Nanobody substitutions against a Nitrosopumilus winged helix-turn-helix regulator

The target is a winged helix-turn-helix transcriptional regulator from Nitrosopumilus sp., possibly one domain of it. The structures and binding outcomes described here come from a prediction model, not from experiments.

Target sequence: MALVCYHGEIPHKINQERANSILKTVLDLNRRKIIFCIKNEPKTISQISEETGLSISSVYRKIRKLDEKKLLFLSGNINLHKKREFRYKSKIRKVVVVFDKNSIDVKIYSN

Starting nanobody: EVQLVESGGGVVQPGGSLRLSCVASRITSDLLLMAWYRQTPGNQRDWLATIMFSGQTLYADSVKGRFTVSRDNAKNTVYLQMNSLRPEDTALYYCRDEVSGYWGQGTLVTVSS

Structure prediction before any mutation:
Amino acid sequence: MALVCYHGEIPHKINQERANSILKTVLDLNRRKIIFCIKNEPKTISQISEETGLSISSVYRKIRKLDEKKLLFLSGNINLHKKREFRYKSKIRKVVVVFDKNSIDVKIYSN
Amino acid sequence: EVQLVESGGGVVQPGGSLRLSCVASRITSDLLLMAWYRQTPGNQRDWLATIMFSGQTLYADSVKGRFTVSRDNAKNTVYLQMNSLRPEDTALYYCRDEVSGYWGQGTLVTVSS
């Protein structure tokens, strides 16, 4: 089983537990919706809710789970009302899985 | 709804250190995103630092390298370690649960010779 995470074009081995955690995350329908929503640019909870169709509370719960798995970048900006607006971006850009010959090869491409 | 109580403020000389605590109770949210702010008279509350449930942090440039935010999730407590304090750090310090928008009552830090 080859378990590799790419930072740009440079591969790094990852352990099986980490790879399985990421696979479970991308196979979960609602977590995957959030990852697709935030893989290319950082977004607020409200933006994620609007784009995914998930309720605000559901987005928070899923963002918490992604955070627990260390799969998010956090950033912040001040909005027009001088309030800090926090934005989330996925650490996962792409996952490639080859299921073959009683093994799974996993390649994870990070942002 | 969440109740937040800050403590640990006091008077300290320039160059000194203080550690602030923020204890959360009546927790109806995940405490996903906790933050520290400070306020001087006549000014808006300034954001200082934020910490996610996982421990990931974000700091304002004005305090980066001097202040460290941390948390103990088992105690529902967030900390602000303030080192190399300067007179301009004199302020009322607040913690905030950014998800719920609730604030603590604040703890006063005075840095003077």
């Amino acid at each position: 089983m080859a378990l590799v995470c790419y930072h740009g074009e440079i591969p790094h081995k990852i352990n099986q537990e980490r790879a399985n955690s990421i696979l479970k995350t991308v196979l979960d329908l609602n977590r995957r919706k959030i990852i697709f929503c935030i893989k290319n640019e950082p977004k607020t909870i409200s933006q994620i809710s609007e784009e995914t169709g998930l309720s605000i509370s559901s987005v928070y719960r899923k963002i918490r789970k992604l955070d627990e798995k260390k799969l998010l970048f956090l950033s912040g900006n001040i909005n027009l009302h001088k309030k800090r607006e926090f934005r989330y971006k996925s650490k996962i850009r792409k996952v490639v899985v080859v299921f073959d010959k009683n093994s799974i090869d996993v390649k994870i491409y990070s942002n | 709804e969440v109740q937040l109580v800050e403590s640990g403020g006091g008077v300290v000389q320039p160059g000194g250190s203080l550690r602030l605590s923020c204890v959360a109770s009546r927790i109806t949210s995940d405490l996903l995103l906790m933050a520290w702010y400070r306020q001087t008279p006549g000014n808006q509350r300034d954001w200082l630092a934020t910490i996610m449930f996982s421990g990931q942090t974000l700091y304002a440039d004005s305090v980066k390298g001097r202040f460290t935010v941390s948390r103990d999730n088992a105690k529902n407590t967030v900390y602000l370690q303030m080192n190399s304090l300067r007179p301009e750090d004199t302020a009322l310090y607040y913690c905030r649960d950014e998800v719920s928008g609730y604030w603590g009552q604040g703890t006063l830090v005075t840095v003077s010779s």

Numbering is sequential along each chain and follows no antibody scheme. The starting design spans a target helix bearing Y60, R64, D67 and E68 and the nearby strands bearing L74, F86 and Y88. The nanobody's CDR1 and CDR2 loops reach both surfaces, its CDR3 touches target Y60 and F86, and its framework residue W47 rests on target R84 and F86. Each design is made from, and compared with, the working design, meaning the best so far.

1. Is the L33M, S54F design a weaker or stronger partner for the target? Prediction: Much weaker, it appears. In the starting design, CDR1's L33 lies against target L74 and F86, while CDR2's S54 hydrogen bonds to target D67 and K70. The variant cannot be placed with confidence. Phenylalanine removes a hydroxyl and adds bulk at a polar site, and methionine is more flexible than leucine, so either could be responsible.

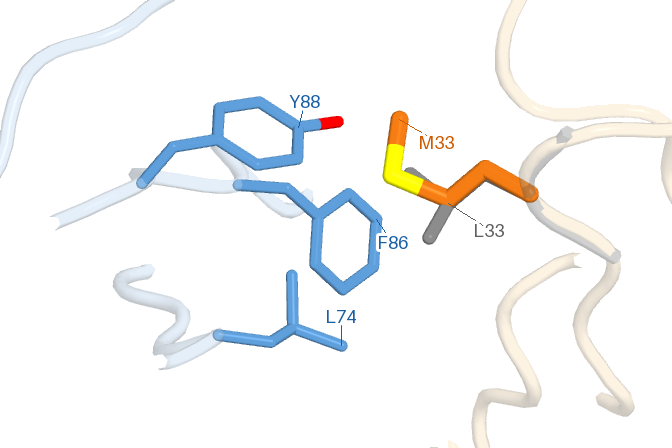
L33M laid onto the earlier pose near target L74, F86 and Y88, with the old side chain gray, the new one orange and target residues blue. In every panel, a dashed line is a polar contact in that particular model; some don't hold up in repeat predictions, and the text doesn't count them.

2. Should L58R with E98D be considered a downgrade from the working design? Prediction: Yes, a large downgrade. L58 in CDR2 touches target S75, and E98 in CDR3 leans on target F86. No dependable pose remains after the change. Arginine brings charge to an uncharged stretch of strand, and aspartate offers less hydrocarbon to the aromatic ring, both plausible costs.

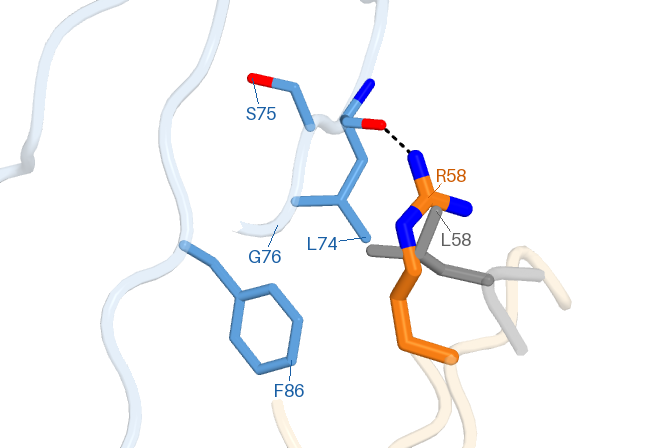
L58R beside target L74, S75, G76 and F86.

3. Is the design with L32I and F53D expected to be the better binder? Prediction: No, far worse. CDR1's L32 sits against target Y60 and R64, and CDR2's F53 covers target R64 and E68. The model finds no convincing arrangement for the variant. Aspartate may be repelled by target D67 and E68, and isoleucine's branch near the backbone may fit the helix poorly.

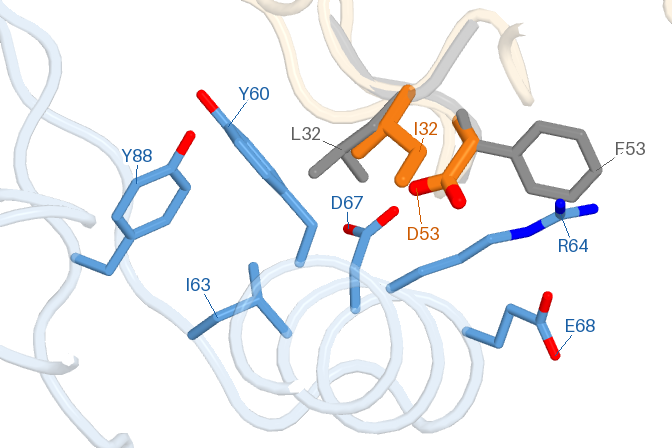
L32I and F53D laid onto the earlier pose near target Y60, R64, D67 and E68.

4. Is binding better after L33G and E98G, or not? Prediction: It is not; it is much worse. Both original side chains rest on target F86, and L33 also meets target L74. With glycines in their place, the pose becomes uncertain. The pair probably leaves this hydrophobic patch uncovered and may also loosen CDR1 and CDR3.

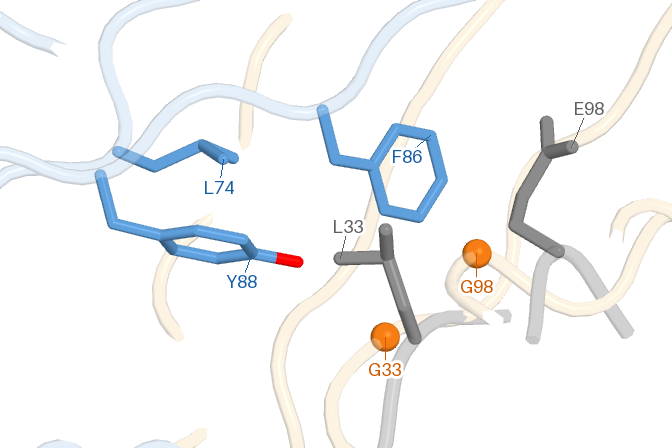
L33G and E98G beside target L74, F86 and Y88.

5. Do F53L and S54N make a weaker or stronger partner? Prediction: Weaker by a wide margin, it seems. These CDR2 neighbors meet the end of the target helix, F53 at R64 and E68, and S54 at D67 and K70. The variant has no reliable placement. Leucine gives up the flat ring, and asparagine, though able to hydrogen bond, may be too large for the space serine occupies.

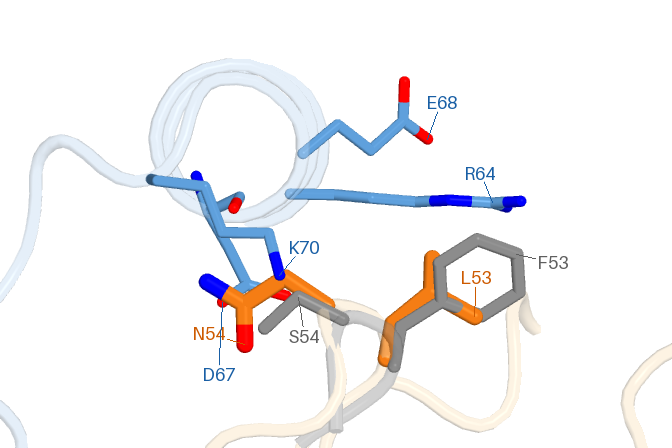
S54N and F53L laid onto the earlier pose near target R64, D67, E68 and K70.

6. Would S54Q with V99L count as a downgrade? Prediction: Yes, a steep one. S54 bonds to target D67 through both backbone and side chain, while V99 in CDR3 touches target Y60. The new contacts cannot be established. Glutamine may overshoot a close-range bonding site, although the leucine's share of the loss is unknown.

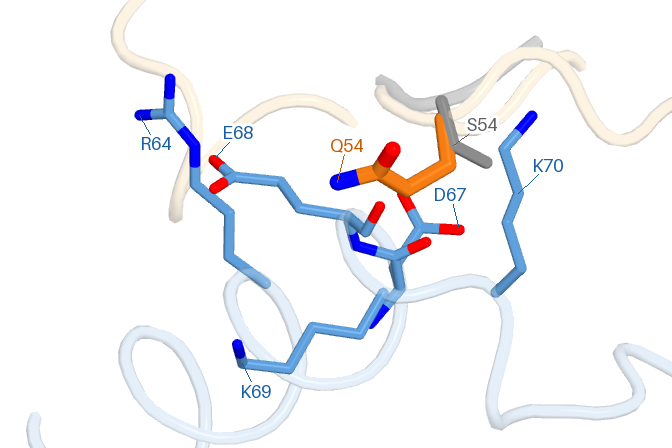
S54Q laid onto the earlier pose near target D67, E68 and K70.

7. Is the L58E, V99N design the better binder here? Prediction: No, considerably worse. The original nonpolar side chains meet target S75 and Y60, respectively, and the variant fails to settle into a credible pose. Glutamate and asparagine are more costly to remove from water, which could matter if neither finds a bonding partner.

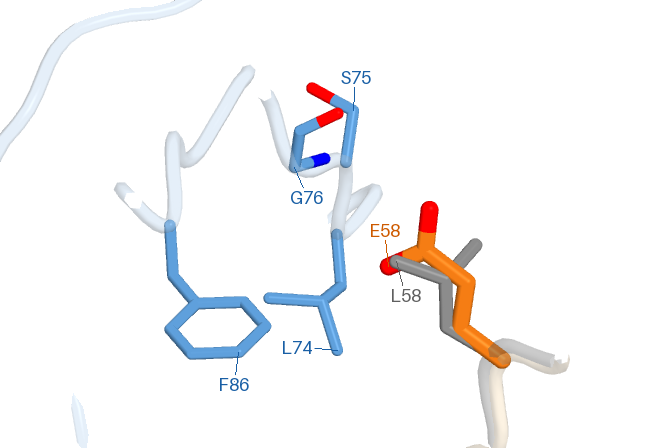
L58E laid onto the earlier pose near target L74, S75, G76 and F86.

8. Does binding improve after L33R and S54T, or not? Prediction: No, it falls sharply. The model no longer places the nanobody with any certainty. Arginine puts a charge where L33 covers target L74 and F86, a likely mismatch. Threonine keeps the hydroxyl that S54 offers target D67, but its extra methyl may crowd the site.

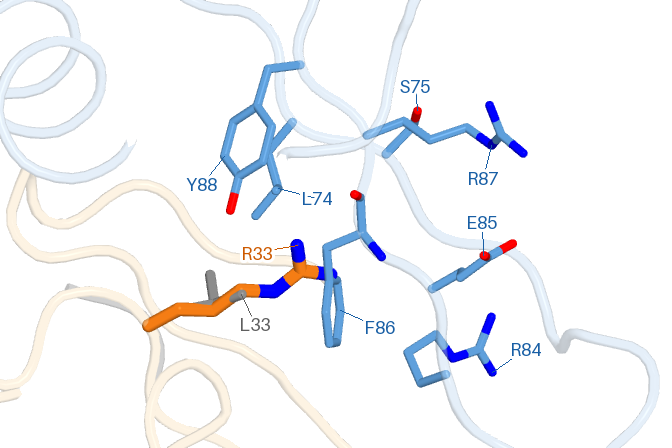
L33R laid onto the earlier pose near target L74, R84, F86 and Y88.

9. Is the L58G design a weaker or stronger partner? Prediction: Far weaker, apparently. Removing the side chain that touches target S75 is enough to leave the pose in doubt. With only one substitution, the loss can be assigned to position 58. That modest contact hardly explains its size, so leucine may also shield the neighboring strand surface or steady CDR2.

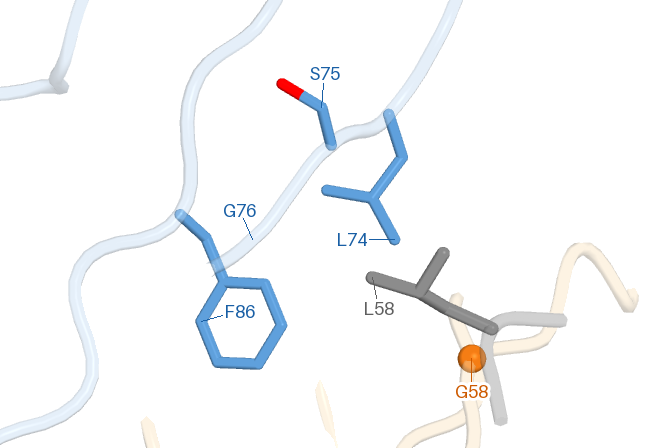
L58G beside target L74, S75, G76 and F86.

10. Should D30T with Q56G be regarded as a downgrade? Prediction: Yes, a clear one. CDR1's D30 forms a salt bridge with target R64. CDR2's Q56 hydrogen bonds to the backbone of target L72 and L74 and lies against L74. No trustworthy pose emerges for the variant. Glycine cannot reach the strand as glutamine does, which may matter, but the change at position 30 is not tested separately.

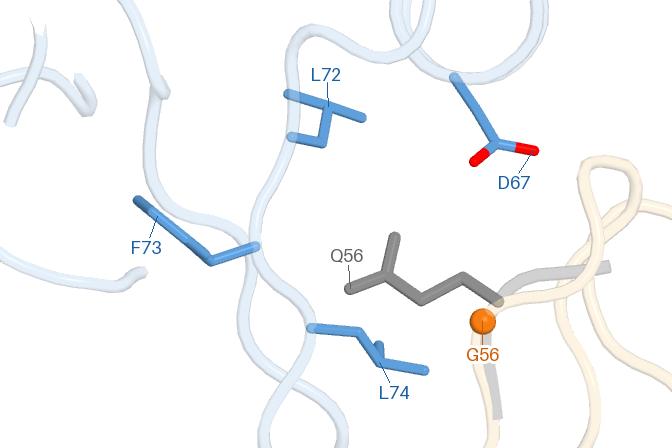
Q56G beside target D67, L72, F73 and L74.

11. Is the S100F design expected to be the better binder? Prediction: Yes, better. S100 in CDR3 has no lasting contact with the target, whereas F100 rests against target Y60. Elsewhere, nanobody S29 also meets Y60, the backbone of L32 hydrogen bonds to it, and L58 reaches target L74. The added ring probably helps enclose the tyrosine and seat the loops. S100F is carried into the working design.

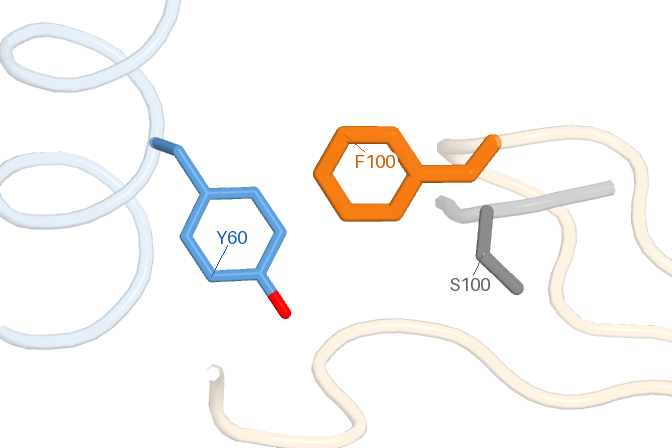
S100F beside target Y60.

12. Is binding better after F53L and S54D, or not? Prediction: Not better; far worse. F53 still covers target R64 and E68 in the working design, and S54 still bonds to target D67 and K70. The variant's position is unresolved. Aspartate plausibly repels D67, but design 5 also contains F53L and fares similarly, so the lost ring could explain both.

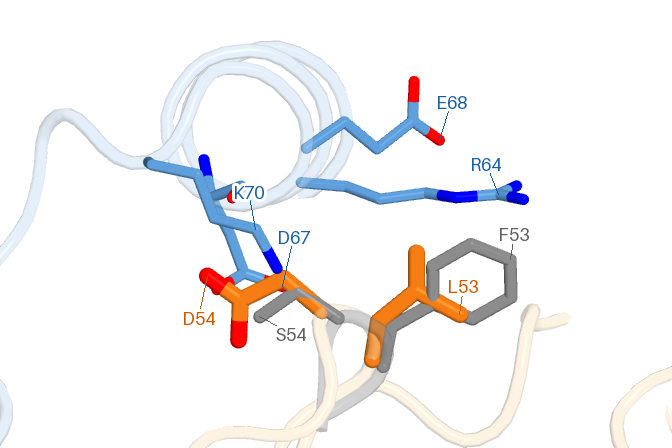
S54D and F53L laid onto the earlier pose near target R64, D67, E68 and K70.

13. Do L58I and F100P give a weaker or stronger partner? Prediction: Substantially weaker, it appears. L58 now spans target L74, S75 and F86, and F100 meets target Y60. The model cannot confidently dock the variant. Proline removes the ring that helps in design 11 and constrains the CDR3 backbone, while isoleucine may be the wrong shape for the strands.

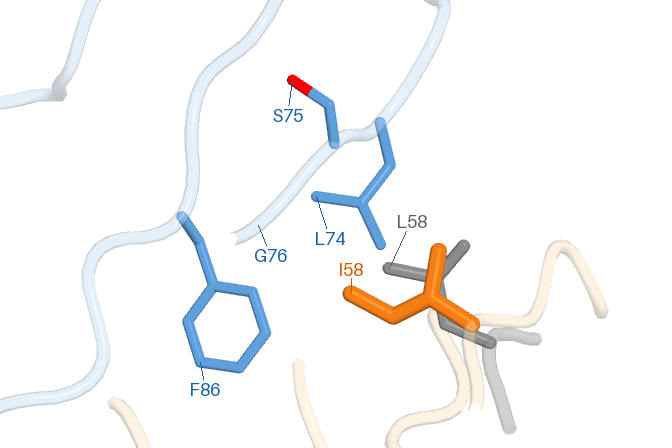
L58I beside target L74, S75, G76 and F86.

14. Is D30T with L32A a downgrade from the working design? Prediction: Yes, a severe one. Both original residues bond to target Y60 through their backbones. D30 also pairs with target R64, while L32 nestles among target Y60, I63 and R64. The variant yields no dependable complex. Alanine probably leaves a gap against the helix, though threonine may contribute to the loss.

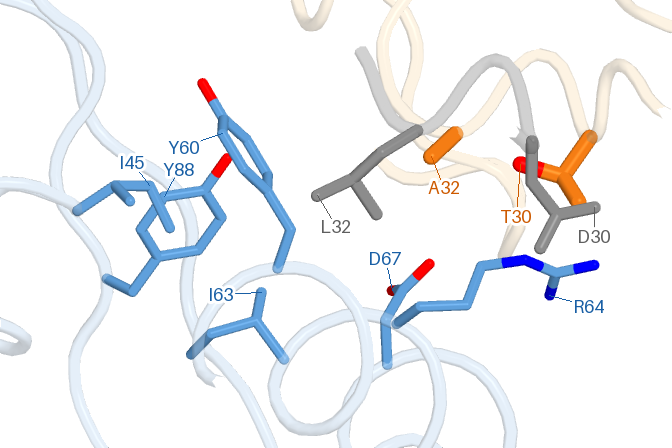
L32A and D30T beside target Y60, I63, R64 and D67.

15. Is the L58M, V99M design the better binder here? Prediction: No, worse. M58 keeps leucine's contacts with target L74, S75 and F86 and adds G76. M99, like valine, touches target I45 and Y60. Nanobody S29 loses its hold on Y60, but the contacts otherwise do little to explain the decline. Two flexible methionines may cost more to hold in place than they return.

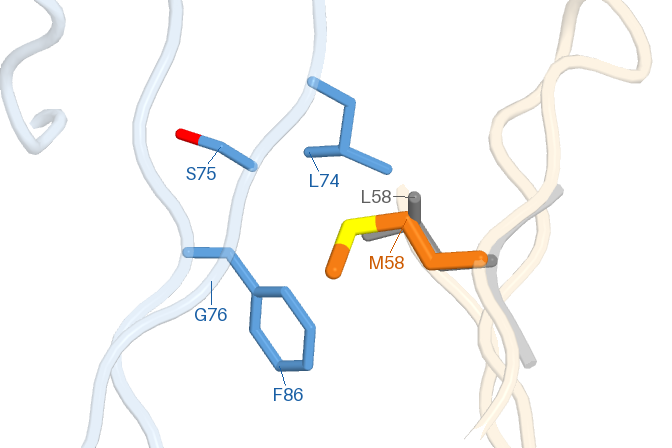
L58M beside target L74, S75, G76 and F86.

16. Does binding improve after M52S and V99H, or not? Prediction: It does improve. In CDR2, M52 lies against target D67, L74 and Y88, whereas S52 hydrogen bonds to D67. H99 keeps valine's contacts with target I45 and Y60 and adds a hydrogen bond to Y88. Nanobody L32 now reaches D67 and Y88, and the F53 backbone bonds to D67. The contacts of nanobody S29, W47 and S54 with target Y60, F86 and K70, respectively, are given up. A smaller residue 52 may let the loops close in, but neither substitution can claim the gain alone. Both enter the working design.

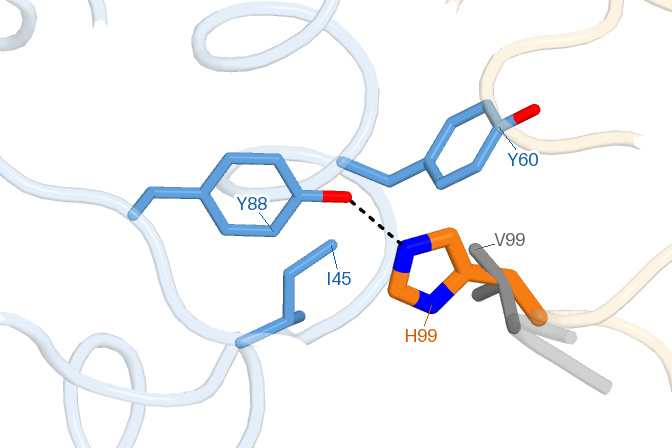
V99H beside target I45, Y60 and Y88.

17. Is the D30P, E98I design a weaker or stronger partner? Prediction: Stronger, it appears. P30 gives up aspartate's salt bridge to target R64 and backbone bond to target Y60, yet stays against R64 and bonds to it through the backbone. I98 rests on target F86, as glutamate does. Nanobody S29 gains a hydrogen bond to R64, L32 meets target I63, and W47 returns to F86. Proline may stiffen CDR1, and isoleucine may suit the aromatic ring better than a charged residue. Their effects cannot be separated, and both are carried forward.

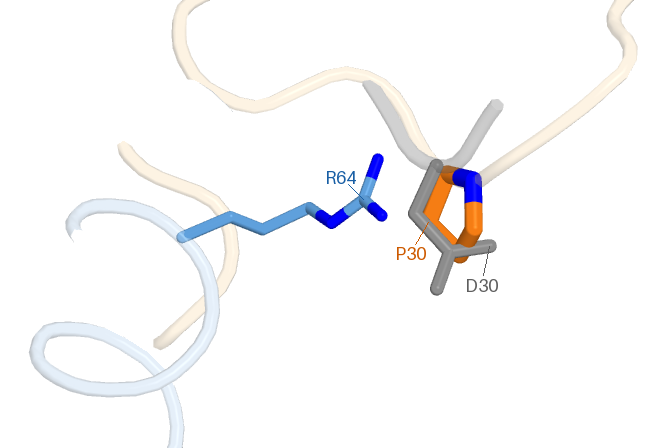
D30P beside target R64.

18. Should L32F be considered a downgrade? Prediction: No, essentially a lateral move. Like leucine, phenylalanine touches target Y60, I63, R64, D67 and Y88. The backbone bond from position 32 to Y60 disappears, nanobody P30 loses its contacts with R64, and L33 parts from Y88. The larger ring seems to fit at some cost to its neighbors, and the working design keeps L32.

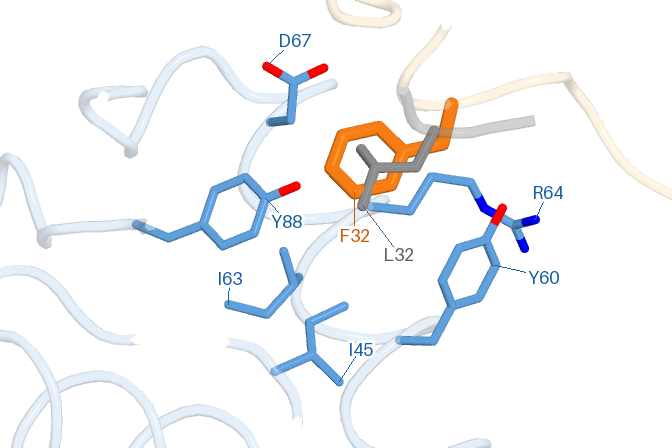
L32F beside target Y60, I63, R64, D67 and Y88.

The best design overall is design 17, which carries D30P, M52S, E98I, V99H and S100F. It is predicted to bind far better than the starting nanobody, and its interface is modelled with confidence.

Final sequence: EVQLVESGGGVVQPGGSLRLSCVASRITSPLLLMAWYRQTPGNQRDWLATISFSGQTLYADSVKGRFTVSRDNAKNTVYLQMNSLRPEDTALYYCRDIHFGYWGQGTLVTVSS

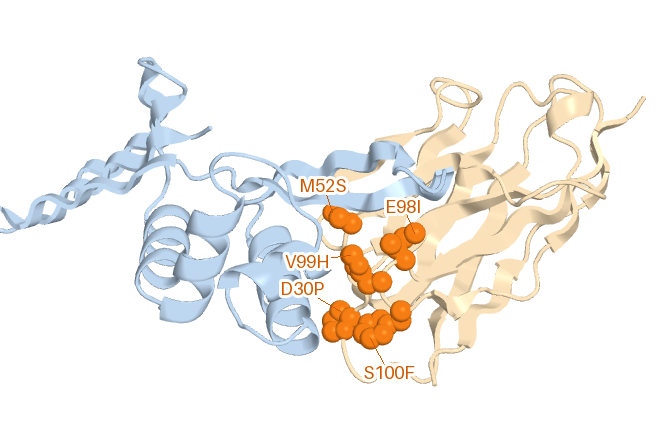
The whole final complex, with the target pale blue, the nanobody pale orange and the side chains that differ from the start as orange spheres.

On the target helix, the predictions favor surrounding Y60 with an aromatic ring at nanobody position 100 and a sizable hydrophobic residue at 32, where leucine and phenylalanine perform alike. Histidine at 99 also meets Y60 and bonds to target Y88. Target R64 does not appear to need a salt bridge, since nanobody S29 and P30 can engage it. Around target D67, the favored arrangement uses small hydrogen-bonding serines at 52 and 54, with F53 between them resting on target E68.

On the strands, the predictions favor nonpolar cover for target L74 and F86, supplied chiefly by nanobody L33, W47, L58 and I98, with Q56 bonding to the target backbone. They argue against removing the side chain at 58. More tentatively, because the evidence comes from paired substitutions, they disfavor charge at 33 or 58, glycine at 33, 56 or 98, alanine or isoleucine at 32, proline at 100, loss of the ring at 53, and anything larger than serine at 54.